A phenylalanine on a helix, bordered by glutamates, marks this site on the target, a DUF4432 family protein from Alphaproteobacteria. The binder was a nanobody of 116 residues, numbered here sequentially, as is the target. All structures and effects on binding were computed rather than measured.

Target sequence: MIGEKSALLDVSLRVDNLKKTPMDLMYLAHANFRPADNGELVYTAPYTAEAVRVRRSIPGHITPKPGYPEFLAELAANPVIHHRLEPELGFDPEVAFTIDMKPDKAGFAHALQKRPDGTADYIRYRPEQAAKCIRWICRTPDQDAIGMAFPATAEVEGYAAEKRKGNIVVLDGGKSWRVDMRLGLLTAAETEAAIRDIEAARKT

Starting nanobody: EVQLQASGGGLVQAGGSLRLSCAASRSIPRVLIMGWYRQAPGKQRELVASIRSRGDTNYPDSVKGRFAISRDNAENTVYLQMNSLKPEDTAVYYCNTLLKSLESFWGQGTQVTVSS

Predicted complex (target, then binder):
């Protein structure tokens, strides 16, 4: 009998400024997975409206479903609503969140989607390396994808707006910036252990 | 075609209570959330109470502890019990039903006026 094995990938990026003058840096990792019907999101953050903030703006070129503003209002009031991906629930158009992720004692933030079979999609990263986290959910006829946690240096309002907010990383000449991530699939046993660790980190 | 009838508004003194009702013309399948919204003059419409099809409720801090949403599935009706009313609660109140498809239905507004 061959037991189930996890498939975890370590991804590292390093940016070196080889010039003598400063450079502006923005980074966002599009770590997308397939949403699971009845999937449950577990992650290292307070599950509050203040820490899990839905984007209320609607891109001007998109005509949303008639009830989309009401859906956003509900998510803004209580983000826990989206933590179980109920069947047939549409995220149309896409829904984005900014999340105040909480590092554990080792400095990692974690996010997972637990499937009904007990396995999970998983990502971890260091908030000290990438201070922002974007969640993105798109469940439309054309696209079915979830970014449980996109490690990022900025929010999603574009360079000029993010610069005004102070969210641009300035990398001085001769300096380096890096981000280290681990992502992939957890076995059922690994998922149970990860959930316990995430819940412990949320309590502190 | 589903129609929502909101009723129960009126004039009340501060500290008083009102109960709003929102009756649907027929049973509504595949409901995600039912909610009450309010809009004061010159302000944007805001959510003040919601109840998921699974029964859990949510309220913003401005009304938490004073307002209670409930439903009667046999009568296709959602209620908003408003206690300890303040002049700041003066608004037109609207009920809404949001389907899992992200279609929504709005009732006509009912005026609530809280005198000081």
């Amino acid at each position: 009998m061959i037991g189930e094995k996890s498939a975890l990938l370590d991804v590292s990026l390093r940016v070196d400024n080889l010039k003598k003058t400063p450079m502006d840096l923005m980074y966002l990792a599009h770590a997308n997975f397939r949403p699971a019907d009845n999937g449950e999101l577990v992650y290292t953050a307070p599950y509050t409206a203040e820490a899990v903030r839905v984007r209320r703006s609607i891109p001007g070129h998109i005509t949303p479903k008639p009830g989309y503003p009401e859906f956003l209002a509900e998510l803004a009031a209580n983000p826990v609503i989206h933590h179980r991906l109920e069947p047939e629930l549409g995220f149309d158009p896409e829904v984005a969140f900014t999340i105040d992720m909480k590092p554990d004692k080792a400095g990692f933030a974690h996010a997972l989607q637990k499937r009904p079979d007990g396995t999970a999609d998983y990502i971890r990263y260091r908030p000290e390396q990438a201070a922002k986290c974007i969640r993105w959910i798109c469940r439309t006829p054309d696209q079915d994808a979830i970014g449980m946690a996109f490690p990022a240096t900025a929010e999603v309002e574009g360079y000029a707006a993010e610069k005004r907010k102070g969210n641009i990383v300035v990398l001085d000449g001769g300096k380096s910036w890096r981000v280290d991530m681990r992502l992939g699939l957890l076995t059922a046993a690994e998922t149970e252990a990860a959930i316990r660790d995430i819940e412990a980190a949320r309590k502190t | 075609e589903v129609q929502l009838q909101a009723s129960g508004g009126g004039l009340v003194q501060a500290g008083g209570s009102l109960r709003l009702s929102c009756a649907a013309s027929r049973s509504i399948p595949r409901v995600l959330i039912m909610g009450w919204y309010r809009q004061a003059p010159g302000k944007q419409r805001e959510l003040v109470a919601s109840i998921r099809s699974r029964g859990d409720t949510n309220y913003p801090d401005s009304v938490k502890g004073r307002f209670a949403i409930s439903r009667d599935n046999a009568e296709n009706t959602v209620y908003l019990q408003m206690n300890s009313l303040k002049p700041e609660d003066t608004a037109v109140y609207y009920c809404n039903t949001l389907l899992k498809s992200l279609e929504s239905f709005w009732g006509q507004g009912t005026q609530v006026t809280v005198s000081s």

The nanobody's three CDR loops and part of its framework met the target's helix around Phe71 and the loops on either side. Each variant carried one substitution and was compared with the parent, the best design up to that point.

## L98I

L98I, in CDR3, sharply decreased predicted affinity. Leu98 had rested against the target's Gly67, Glu70 and Phe71, whereas the variant could not be placed reliably. Isoleucine is similarly hydrophobic but branches nearer the backbone, so shape probably mattered.

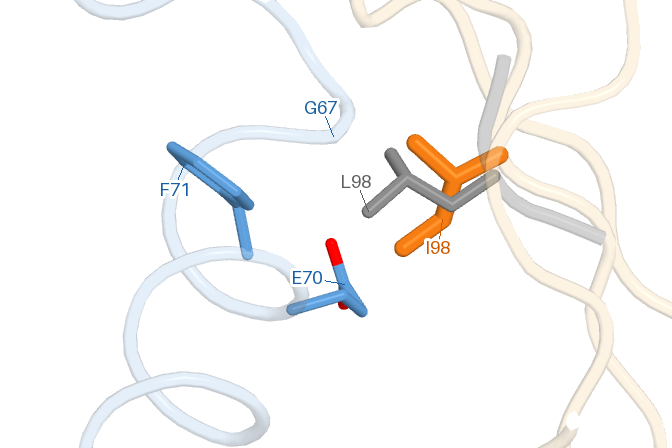
L98I near the target's Gly67, Glu70 and Phe71, with the old side chain gray, the new one orange and target residues blue. The close-ups each come from a single predicted structure, whose polar contacts are dashed; the text goes by what most predictions agree on, which may be fewer bonds.

## K100R

The CDR3 variant K100R was inferior by the score. Lys100 had formed a salt bridge with the target's Glu86, while arginine merely lay against Glu88. Keeping the charge did not preserve the pairing, perhaps because the bulkier group fitted differently.

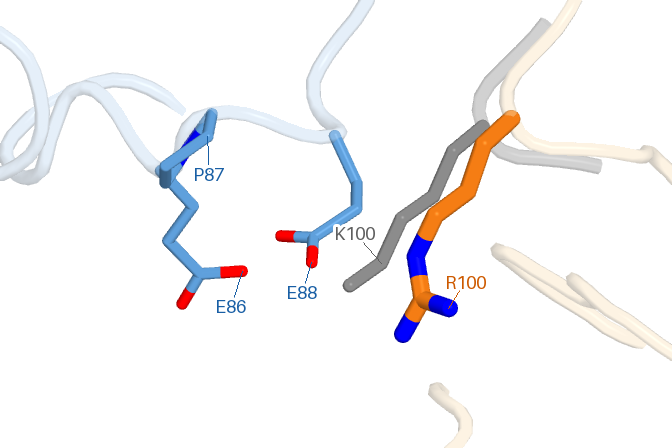
K100R with the target's Glu86, Pro87 and Glu88.

## L98R

With L98R, predicted affinity was essentially unchanged, and the parent was retained. Arginine kept the contact with the target's Gly67 and exchanged those with Glu70 and Phe71 for a salt bridge to Glu74. The nanobody shifted, gaining framework contacts while its Arg30 and Leu32 lost their partners. Gains and losses apparently cancelled.

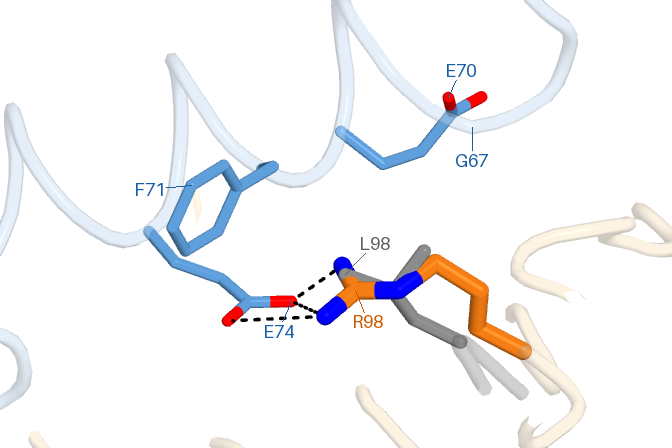
L98R with the target's Gly67, Glu70, Phe71 and Glu74.

## L102Y

Predicted affinity decreased with L102Y in CDR3. Like leucine, tyrosine touched the target's Lys65 and Phe71 and made a backbone hydrogen bond to Gly67. It also reached Tyr68 and hydrogen-bonded to the backbone of Gly90 and Phe91. However, the nanobody's Arg30 lost its salt bridge and its Asp56 approached the target's like-charged Glu86, suggesting that the ring was accommodated at a cost elsewhere.

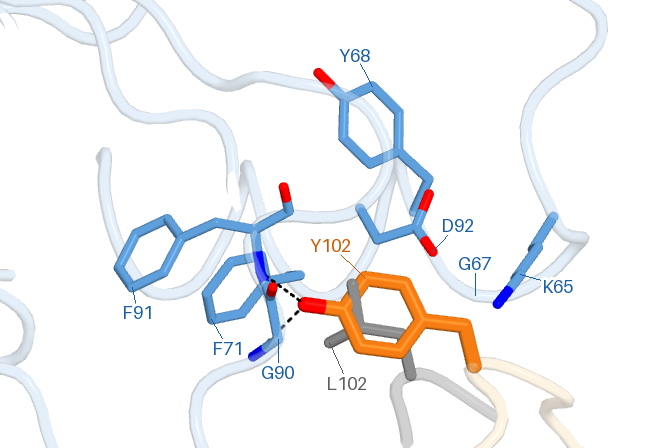
L102Y among the target's Lys65, Gly67, Tyr68, Phe71 and Gly90 to Asp92.

## L32F

L32F, in CDR1, was far superior by the score and became the parent. Phenylalanine preserved leucine's contacts with the target's Phe71 and Leu89 and extended to Glu86. The nanobody's Arg52 and Lys100 also gained hydrogen bonds to the target backbone, at Ile81 and Pro87 respectively. The larger ring probably filled this hydrophobic patch better and settled the neighboring loops.

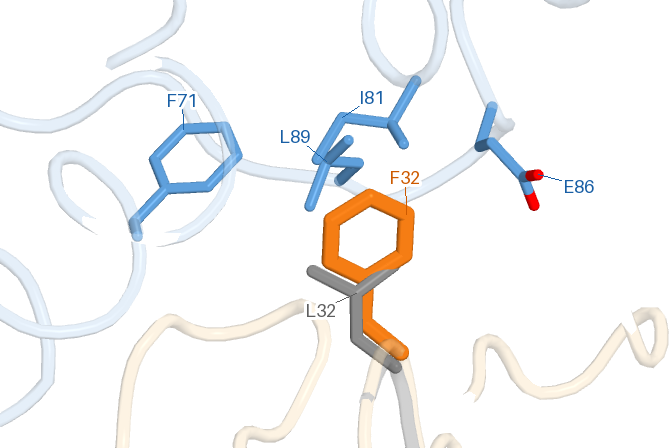
L32F with the target's Phe71, Ile81, Glu86 and Leu89.

## R52K

A large decrease in predicted affinity followed R52K in CDR2. Lysine retained the contact with the target's Ile81 and the salt bridge to Glu86, but not arginine's hydrogen bond to the Ile81 backbone. The nanobody's Arg54 also lost its bridge to Glu86. Positive charge alone seemed insufficient here.

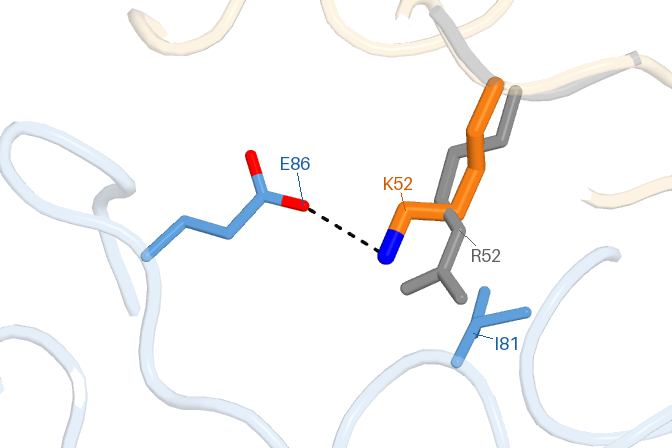
R52K with the target's Ile81 and Glu86.

## N96E

N96E, at the base of CDR3, was markedly inferior by the score. Asn96 had only grazed the target's Glu70, and the variant yielded no dependable binding arrangement. Repulsion between the two glutamates was a plausible cause.

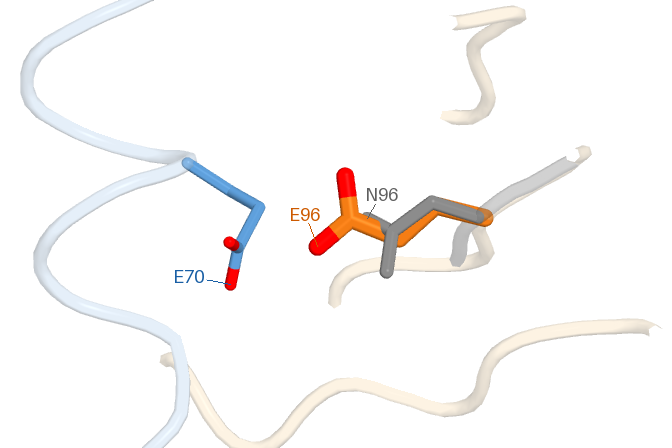
N96E, overlaid on the parent's pose, near the target's Glu70.

## S104R

S104R, in CDR3, scored level with the parent and was not adopted. Serine's hydrogen bond to the target's Glu70 became a salt bridge, and arginine also touched Pro66 and Gly67, hydrogen-bonding to the proline's backbone. The nanobody's Leu98 lost contact with Glu70, which may have offset these additions.

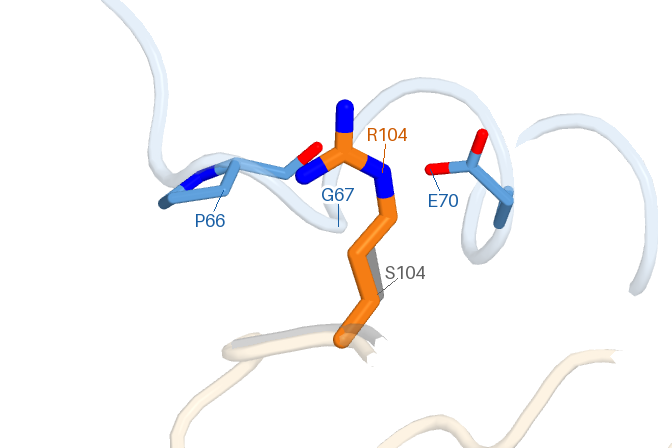
S104R with the target's Pro66, Gly67 and Glu70.

## S104T

Predicted affinity held steady with S104T, so serine stayed. Threonine gave up the hydrogen bond to the target's Glu70 and leaned on Pro66 and Gly67, while the nanobody's Leu98 again parted from Glu70. That hydrogen bond therefore appeared replaceable.

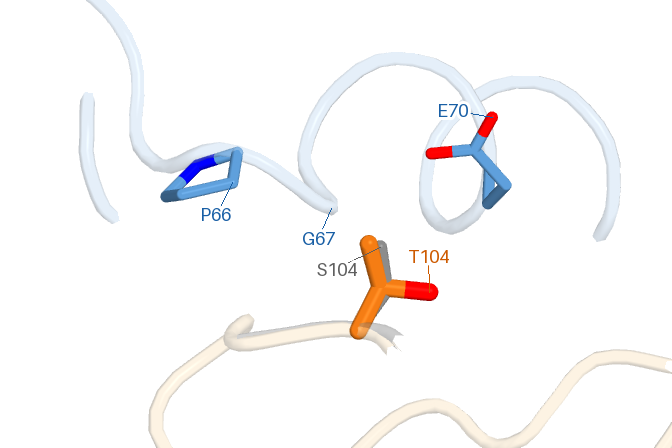
S104T with the target's Pro66, Gly67 and Glu70.

## L98P

L98P decreased predicted affinity steeply. No credible complex emerged to replace leucine's fit against the target's Gly67, Glu70 and Phe71. Proline has little reach and restricts the backbone, so it may have distorted CDR3.

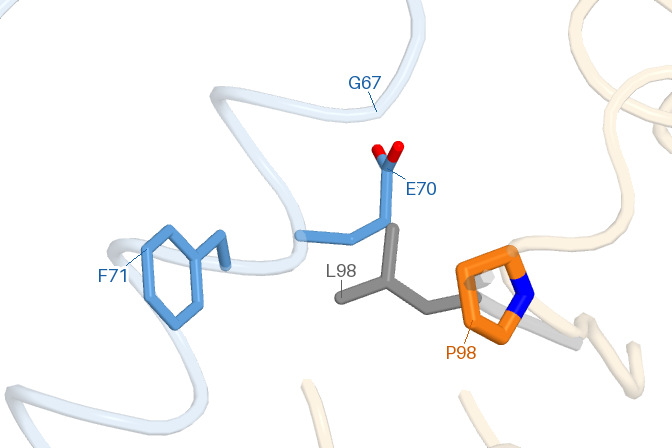
L98P, overlaid on the parent's pose, near the target's Gly67, Glu70 and Phe71.

## L102R

By the score, L102R was greatly inferior. In this parent, Leu102 nestled among the target's Lys65, Phe71, Gly90 and Asp92, but with arginine the binding mode was uncertain. Taken with the tyrosine variant, this suggested a space suited to a compact nonpolar side chain.

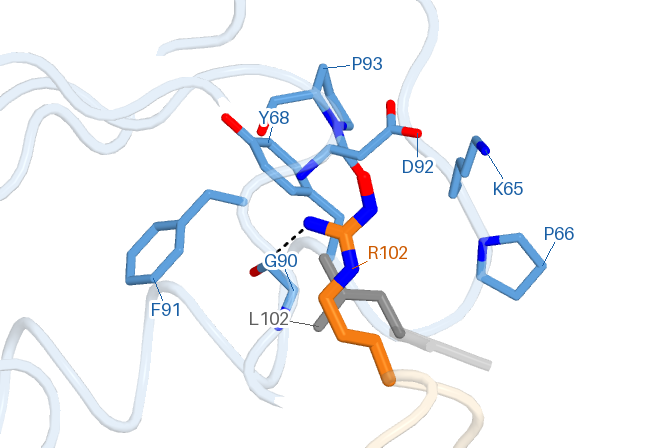
L102R with the target's Lys65, Pro66, Tyr68 and Gly90 to Pro93.

## E103D

Predicted affinity increased with E103D in CDR3, and the substitution was carried forward. Glu103 had made no persistent contact with the target, and the shorter aspartate only brushed Pro66. These contacts did not explain the gain.

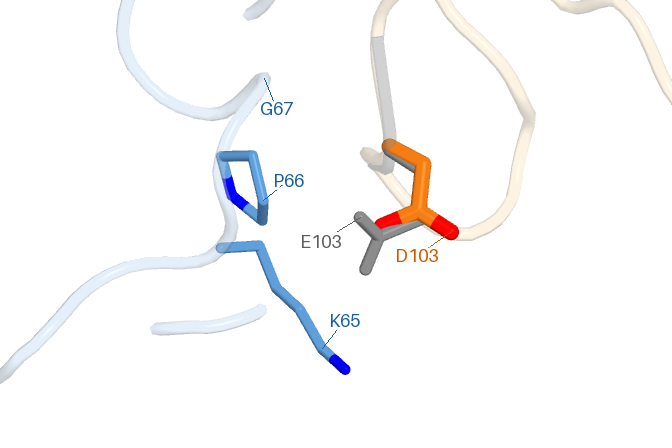
E103D near the target's Lys65, Pro66 and Gly67.

## L98D

L98D proved far inferior by the score, and its position on the target was unresolved. It replaced leucine with a short acid where the target presented Phe71 and Glu70, probably combining lost hydrophobic contact with charge repulsion.

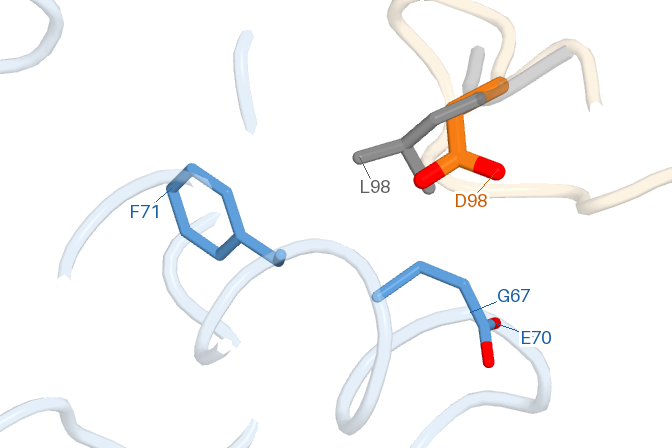
L98D, overlaid on the parent's pose, near the target's Gly67, Glu70 and Phe71.

## I33R

The CDR1 substitution I33R decreased predicted affinity. Arginine kept isoleucine's contact with the target's Glu74 and added a salt bridge to it. Yet the nanobody's Tyr37, Leu47 and Asn58 lost contact with the target's Glu70, Glu74 and Asn78, respectively. The long side chain may have crowded its neighbors off the target.

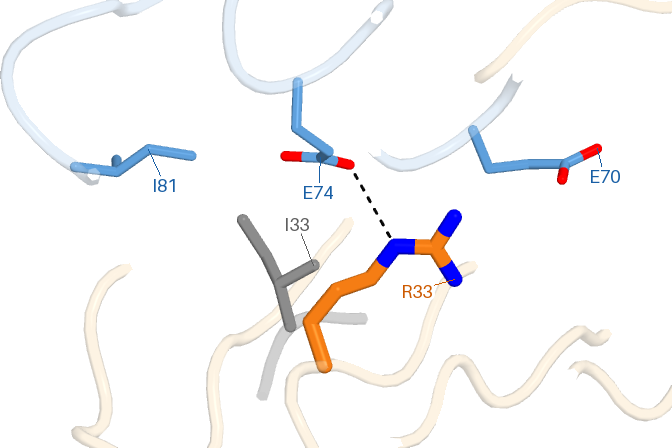
I33R with the target's Glu70, Glu74 and Ile81.

## R52Y

R52Y was superior by the score and became the parent. Tyrosine still lay against the target's Ile81, but hydrogen-bonded to Asn78 instead of the Ile81 backbone. Although the nanobody's Tyr37 lost contact with the target's Glu70, a rigid ring with a polar tip seemed to suit this spot beside a hydrophobic residue.

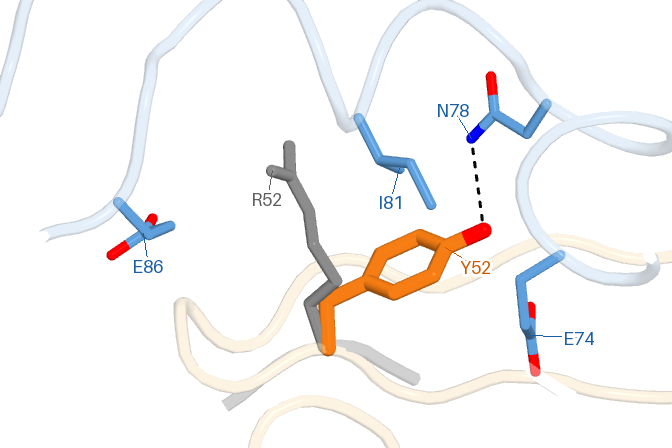
R52Y with the target's Glu74, Asn78, Ile81 and Glu86.

## Y52M

With Y52M, predicted affinity decreased, and tyrosine was kept. Methionine maintained contact with the target's Ile81 but lost the hydrogen bond to Asn78. Together with the lysine variant, this suggested that position 52 benefited from a flat group able to hydrogen-bond nearby.

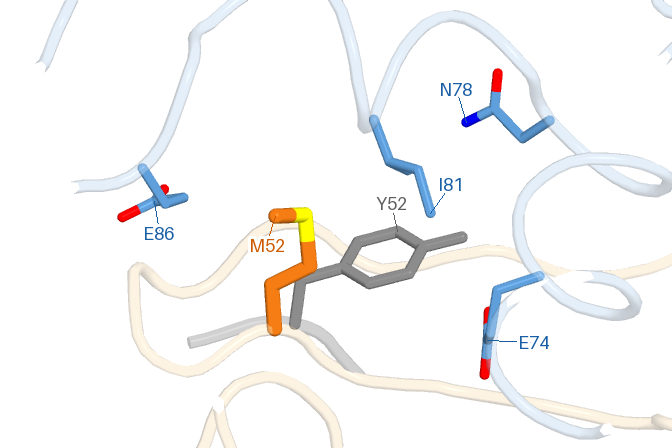
Y52M with the target's Glu74, Asn78, Ile81 and Glu86.

## The resulting design

The best design combined L32F, E103D and R52Y. It was far superior to the starting nanobody by the score, and its interface was modelled with confidence.

Final nanobody: EVQLQASGGGLVQAGGSLRLSCAASRSIPRVFIMGWYRQAPGKQRELVASIYSRGDTNYPDSVKGRFAISRDNAENTVYLQMNSLKPEDTAVYYCNTLLKSLDSFWGQGTQVTVSS

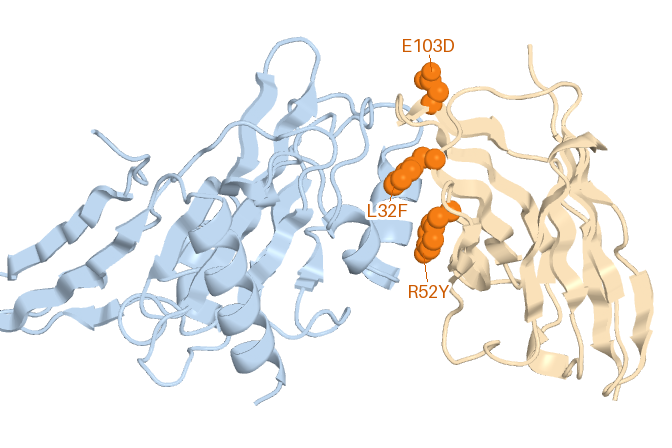
The final complex, with the target pale blue, the nanobody pale orange and the side chains that differ from the start as orange spheres.

## What the target wants

The predictions favored hydrophobic cover for the target's Phe71, supplied by phenylalanine at nanobody position 32 and leucines at 98 and 102. They also favored tyrosine at 52 for the target's Asn78 and Ile81, lysine at 100 for its Glu86, and isoleucine over arginine at 33. Aspartate was preferred to glutamate at 103 for unclear reasons, while 104 tolerated serine, threonine or arginine.

Despite the site's acidity, no introduced arginine increased predicted affinity, and extra contacts often came with losses elsewhere. The predictions argued against acids at nanobody positions 96 and 98 near the target's Glu70, isoleucine or proline at 98, larger side chains at 102, and lysine or methionine at 52.